The starting design is a 114-residue nanobody that sits against a largely helical face of its target, an RNA polymerase sigma-70 region 2 domain-containing protein from Deinococcus cellulosilyticus. Every structure and binding effect described here is computed, and nothing has been measured.

Target sequence: MWQVKTKNTIEMNNPHVLDLQYLHATYGSKVLTLATLLVGDKQVAEELMVNTFVEVHQKWHTFDPQQQDIQTFILQVTHRLCLKYLSQQRERPTLQVKWDAKQGRFVKNPS

Starting nanobody: QVQLVESGGGLVQVGGSLRLSCVVSGSISSKNIMGWYRQAPGKRREMVADITSNGNTFYAGSVKGRFTISRDNAKKTSYLQMNNVKPEDTGVYYCRLLNFKDYWGQGTQVTVSS

Co-folded model of the target and the binder:
Amino acid sequence: MWQVKTKNTIEMNNPHVLDLQYLHATYGSKVLTLATLLVGDKQVAEELMVNTFVEVHQKWHTFDPQQQDIQTFILQVTHRLCLKYLSQQRERPTLQVKWDAKQGRFVKNPS
Amino acid sequence: QVQLVESGGGLVQVGGSLRLSCVVSGSISSKNIMGWYRQAPGKRREMVADITSNGNTFYAGSVKGRFTISRDNAKKTSYLQMNNVKPEDTGVYYCRLLNFKDYWGQGTQVTVSS
Repeated sequence: MWQVKTKNTIEMNNPHVLDLQYLHATYGSKVLTLATLLVGDKQVAEELMVNTFVEVHQKWHTFDPQQQDIQTFILQVTHRLCLKYLSQQRERPTLQVKWDAKQGRFVKNPS
Repeated sequence: QVQLVESGGGLVQVGGSLRLSCVVSGSISSKNIMGWYRQAPGKRREMVADITSNGNTFYAGSVKGRFTISRDNAKKTSYLQMNNVKPEDTGVYYCRLLNFKDYWGQGTQVTVSS
């Protein structure tokens, strides 16, 4: 049993020990940035960030730090989940609207 | 208006190498993803490689270790170095730019012959 210390990071002598709180704190913004760029919707990107760390937890036993660094492992999960989401959205109607800050509402895009 | 122009496609022998280039014209945000996708006859277009503006790279399993994506942000150009090519690499290669909108080039043919 171990826990995250407030002063410092957890002692990381065991490469198979998972600390999701540390990983989210360290890599969460990078995951969100990548997801936002890929999917273009902040709310969807936030959901995909949560799903990234869920899958990182589920697949932690497959992570080998001698084969790849941990940032690459996490961002590979993010990238795959984003592409899967996009492939499942192919049949959704694309809204032809934009946000108009002056009117405080969505307006139809000129074609 | 953003435009993507691919170059470098052509005929290459099995085991050989080919380098694809994609130049982006127009105004783009500093945060973006450039990528290469391919489509063989009768198949869906598939991701080959992606690279973020800060240099993170992603590869399809079928090309990892053989292909390398890179970019030159000053020239707004991405490159796909294809090494040790195989017959299954034959297809039309499309440049992609993801910059809040999804932009595609017209494609360049790569044909791997024995």

Residues are numbered sequentially along each chain, without an antibody numbering scheme. The nanobody's Ile33 in CDR1 and Leu98 in CDR3 both rest on the target's Leu37 and Leu38. From CDR2, Phe58 lies against target Leu34, Leu75, Gln76 and His79, while Asp50 hydrogen bonds to His79 and the backbone of Thr57 to Gln76. In the framework, Met47 meets target His79 and Leu83, and Arg44 sits near the like charge of target Arg90.

Each mutant is compared with the parent sequence, meaning the best design so far. The first carries p.Asn32Val, at a CDR1 asparagine that only grazes the target's Leu37. It scores below the parent sequence, and the model cannot place it on the target with confidence. So faint a contact hardly explains the loss, though the asparagine may help shape its loop.

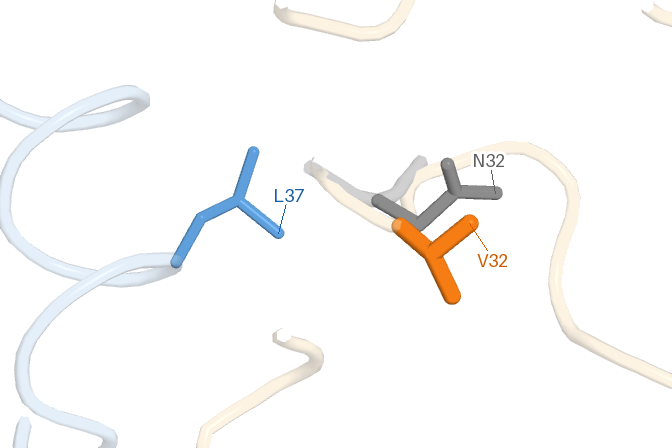
The p.Asn32Val mutant laid onto the parent pose near Leu37, with the old side chain gray, the new one orange and target residues blue. These views use one predicted model apiece and draw its polar contacts as dashes; some don't hold up in repeat predictions, and the text doesn't count them.

At the same lightly touching position, p.Asn32Arg brings in a long, positively charged side chain. This mutant is less likely to bind, by the model, and also lacks a reliable pose. Since a small nonpolar residue and a large charged one both fall short, the cause may be the removal of asparagine itself.

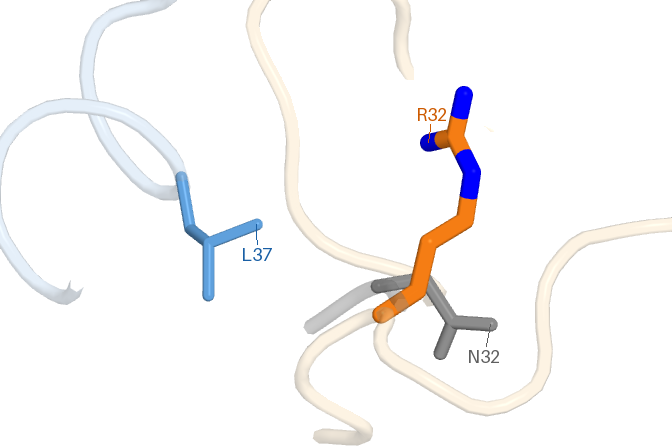
The p.Asn32Arg replacement beside target Leu37.

In CDR2, p.Asn54Asp puts a negative charge on a residue with no consistent target contact. The mutant scores above the parent sequence. The pose shifts, and Asp54 forms a salt bridge with the target's Lys30. Aspartate is almost the same shape as asparagine, so the gain probably comes from pairing with that positive charge. The replacement is carried forward.

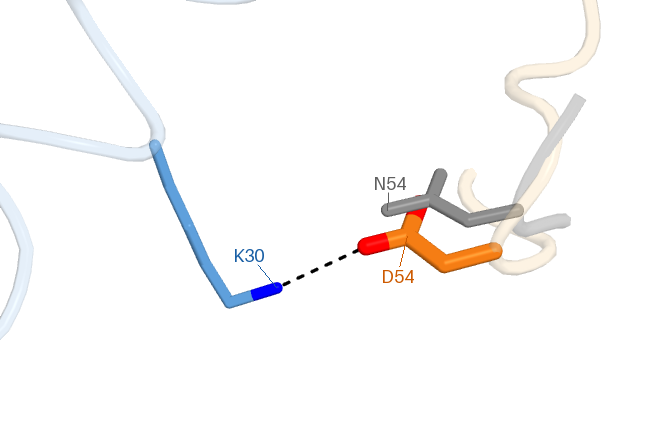
The p.Asn54Asp replacement with target Lys30.

The replacement p.Phe100Asn removes a CDR3 aromatic ring that leans on the target's Thr36 and Leu37. By the model, the result is far more likely to bind, and it becomes the parent sequence. Asn100 makes no lasting contact with the target, so new interactions at this position do not explain the gain. Perhaps the bulky ring keeps the rest of the interface from seating well.

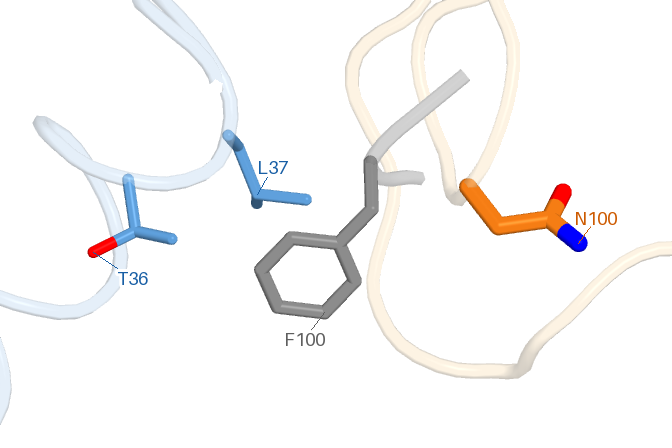
The p.Phe100Asn replacement near target Thr36 and Leu37.

Another ring becomes a small amide in p.Phe58Asn, this time the CDR2 phenylalanine lying against target Leu34, Leu75, Gln76 and His79. This mutant scores far below the parent sequence. The nanobody adopts a different pose, in which Asn58 merely brushes target Leu18 and His57. The ring likely anchors the original arrangement by covering a broad, partly hydrophobic patch that asparagine cannot fill.

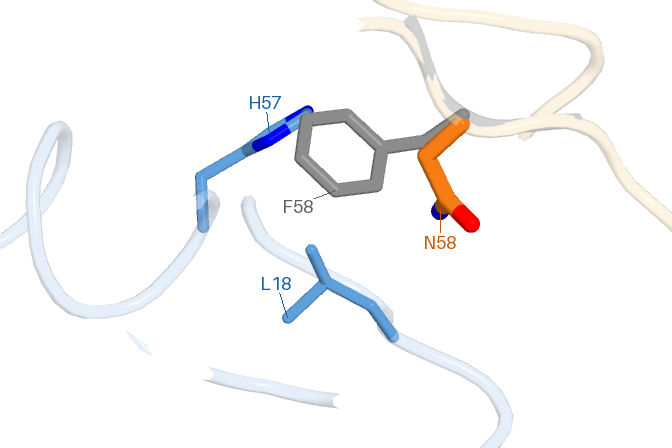
The p.Phe58Asn replacement with target Leu18 and His57, the parent nanobody laid onto the new pose.

In CDR3, p.Asp102Ile trades an acidic residue with no regular target contact for a branched hydrophobic one. Binding is much less likely, by the model, and no dependable pose emerges. The contacts offer no explanation. Asp102 might support the conformation of CDR3, which would let it matter without touching the target.

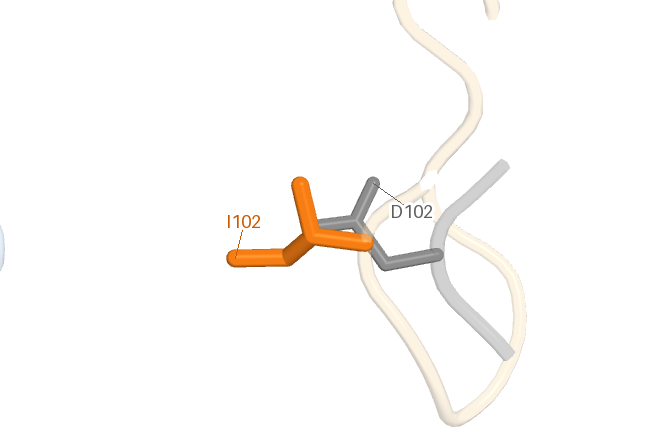
The p.Asp102Ile replacement, with no target residue close enough to be drawn.

With p.Leu98Arg, a charge arrives at the CDR3 leucine that now rests on target Leu38. The mutant scores below the parent sequence. Arg98 still lies against Leu38, but over in CDR2, Asp54 loses its salt bridge to target Lys30 and Asn56 loses a contact with target Leu75. Fitting a long, charged side chain beside a hydrophobic surface may nudge the whole nanobody out of position.

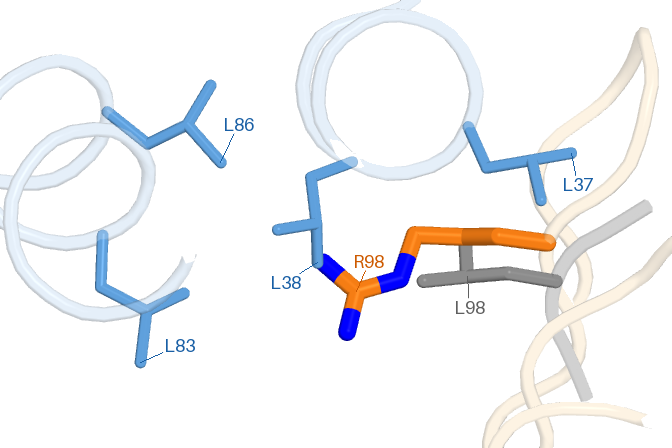
The p.Leu98Arg replacement among target Leu37, Leu38, Leu83 and Leu86.

The replacement p.Phe58Leu puts a smaller, still hydrophobic side chain where the ring meets target Leu34, Leu75, Gln76 and His79. By the model, this mutant is far less likely to bind, and its placement is uncertain. Hydrophobicity alone seems insufficient here, as leucine lacks the reach and flat face of phenylalanine.

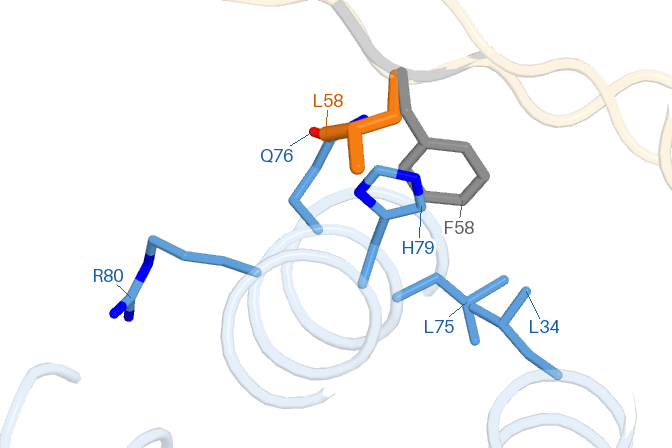
The p.Phe58Leu mutant laid onto the parent pose, with target Leu34, Leu75, Gln76, His79 and Arg80.

Back in CDR1, p.Ile33Thr alters the isoleucine that sits on target Leu37 and Leu38. The mutant scores well below the parent sequence. It docks in another way, with Thr33 against the target's Val54. Threonine keeps isoleucine's branching but is shorter and carries a hydroxyl, so it probably offers too little nonpolar surface to hold the leucine pair.

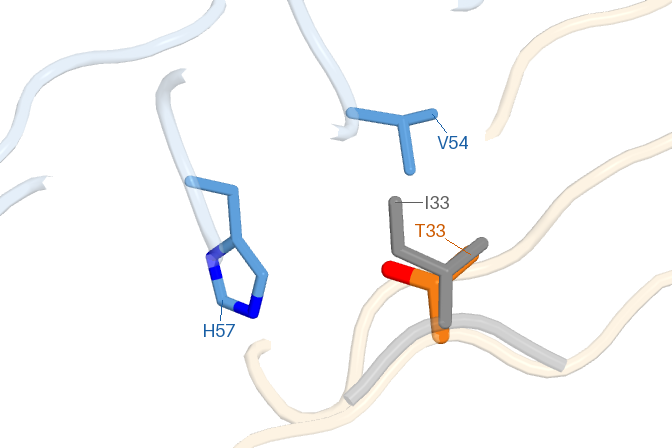
The p.Ile33Thr replacement with target Val54 and His57, the parent nanobody laid onto the new pose.

In p.Asn56Phe, an aromatic ring takes the place of the CDR2 asparagine touching target Leu75. The model makes this mutant more likely to bind. Phe56 keeps the Leu75 contact and also reaches target Lys30 and Gln71. A ring suits a leucine neighbour better than an amide does and can lie along the carbon portions of lysine and glutamine, which plausibly accounts for the gain. Phe56 joins Asp54 and Asn100 in the parent sequence.

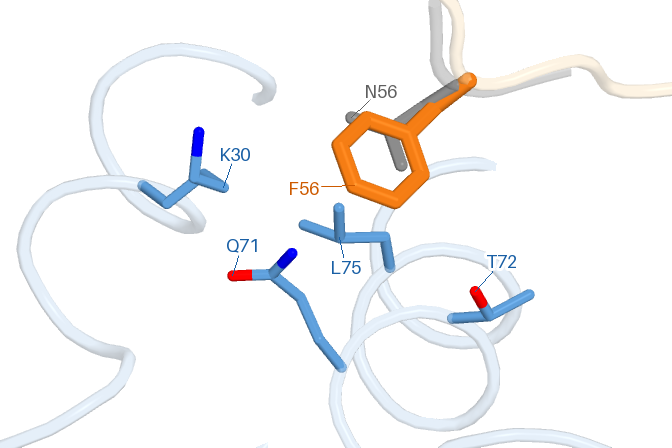
The p.Asn56Phe replacement among target Lys30, Gln71, Thr72 and Leu75.

One position along, p.Thr57Tyr enlarges a residue whose backbone hydrogen bonds to target Gln76. This mutant scores below the parent sequence. The backbone bond survives and the tyrosine ring adds no contact, so the interface shows no clear cause. Threonine may simply suit the local backbone better.

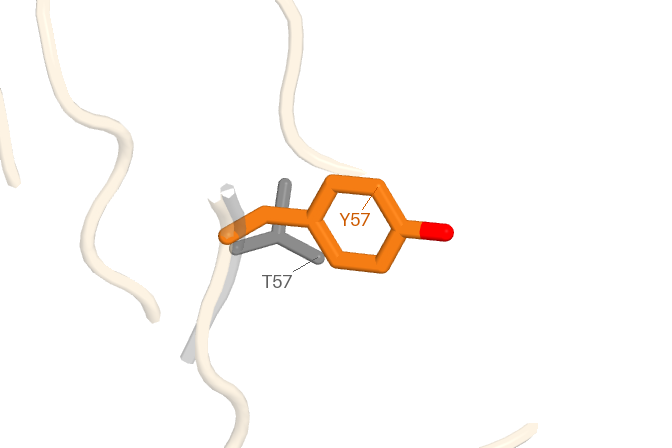
The p.Thr57Tyr replacement, with no target residue near enough to be drawn.

The replacement p.Phe58Met offers a long, flexible side chain to target Leu34, Leu75, Gln76 and His79, the patch under the phenylalanine. It scores far below the parent sequence, and the model finds no convincing pose. Taken with the asparagine and leucine mutants, this suggests that the site depends on a broad, rigid aromatic ring.

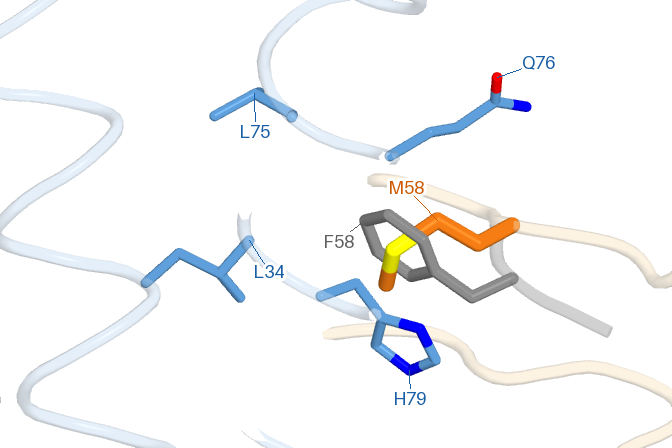
The p.Phe58Met replacement with target Leu34, Leu75, Gln76 and His79.

In CDR1, p.Lys31Pro changes a lysine that just skims target Thr33 and Leu37. The mutant is more likely to bind, by the model. Pro31 nestles against both residues. Its compact nonpolar ring probably fits that surface better than a mobile, charged lysine, and it may also stiffen the loop. The parent sequence takes on this replacement too.

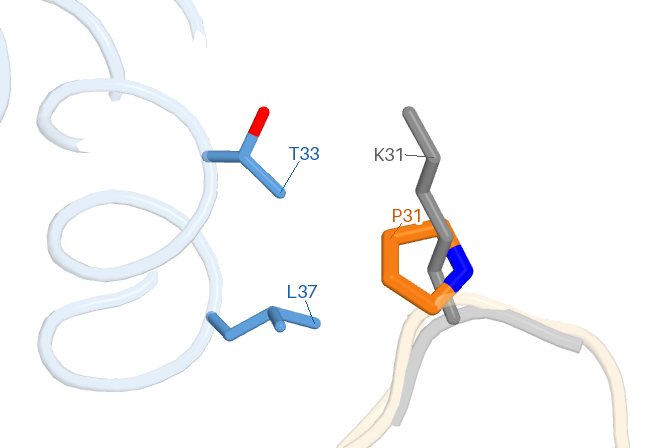
The p.Lys31Pro replacement with target Thr33 and Leu37.

The replacement p.Ile33Met removes the branch from the CDR1 isoleucine, which by now touches target Leu34, Leu37 and Leu38. The mutant scores below the parent sequence. Met33 retains only Leu38, and the nanobody's Pro31 loses its contact with Leu37. Together with the threonine result, this points to a need for both hydrophobicity and isoleucine's compact, branched shape.

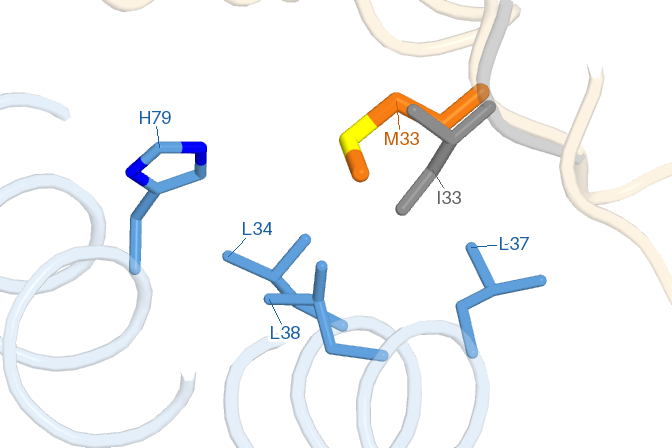
The p.Ile33Met replacement with target Leu34, Leu37, Leu38 and His79.

With p.Asn32Leu, the CDR1 asparagine at the fringe of target Leu37 gives way to a nonpolar residue of similar size. This mutant is far less likely to bind, by the model, and has no trustworthy pose. Valine, arginine and leucine all share that uncertain placement, which fits a structural role for Asn32, although the contacts cannot confirm one.

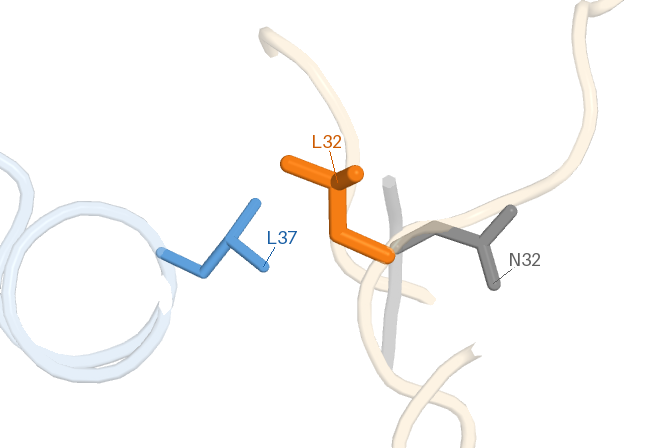
The p.Asn32Leu mutant laid onto the parent pose beside target Leu37.

In CDR3, p.Leu98Met exchanges the leucine on target Leu38 for another hydrophobic residue. It scores about level with the parent sequence, which stays unchanged. Met98 makes the same contact with Leu38. Set beside the arginine mutant, this suggests that the position accepts some variation in shape when the side chain stays nonpolar.

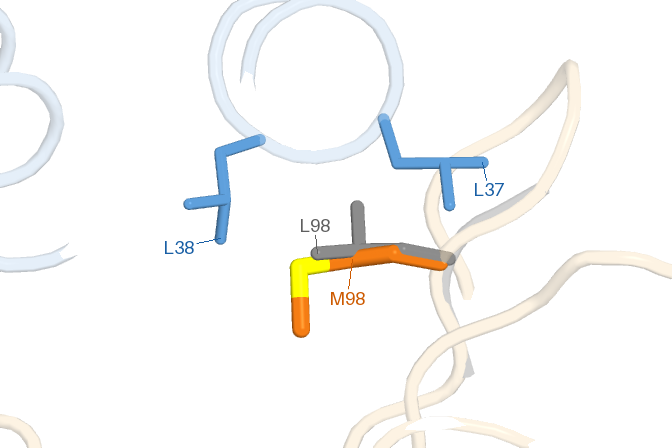
The p.Leu98Met replacement with target Leu37 and Leu38.

The best design overall carries p.Lys31Pro, p.Asn54Asp, p.Asn56Phe and p.Phe100Asn. It scores far above the starting nanobody, and its interface is predicted with confidence.

Final nanobody: QVQLVESGGGLVQVGGSLRLSCVVSGSISSPNIMGWYRQAPGKRREMVADITSDGFTFYAGSVKGRFTISRDNAKKTSYLQMNNVKPEDTGVYYCRLLNNKDYWGQGTQVTVSS

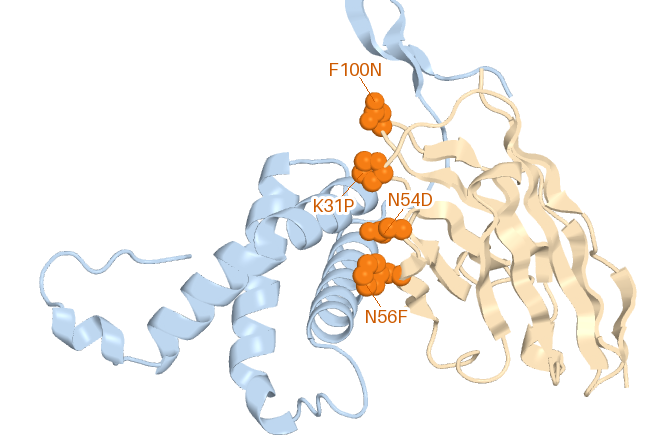
The whole final complex, with the target pale blue, the nanobody pale orange and the side chains that differ from the start as orange spheres.

For this target, the predictions favor a binder that covers its exposed helical leucines with closely fitting nonpolar side chains. That means phenylalanine at nanobody position 58 over target Leu34, Leu75, Gln76 and His79, and isoleucine at 33 against Leu34, Leu37 and Leu38. Around them, the model prefers proline at 31 on target Thr33 and Leu37, phenylalanine at 56 on Gln71 and Leu75, and leucine or methionine at 98 on Leu38. An aspartate at 54 complements target Lys30. The nanobody's Met47 and Asp50 contacts with target His79 and its Thr57 backbone bond to Gln76 are also present in the final design, though no mutant tests what they contribute.

The predictions argue against giving up the ring at 58, putting a polar or unbranched residue at 33, or placing arginine at 98. They also disfavor extra aromatic bulk at 57 and prefer asparagine to phenylalanine at 100, even at the cost of contacts. Asn32 and Asp102 are best kept: they touch the target little or not at all, yet every replacement tried there lowers the predicted chance of binding.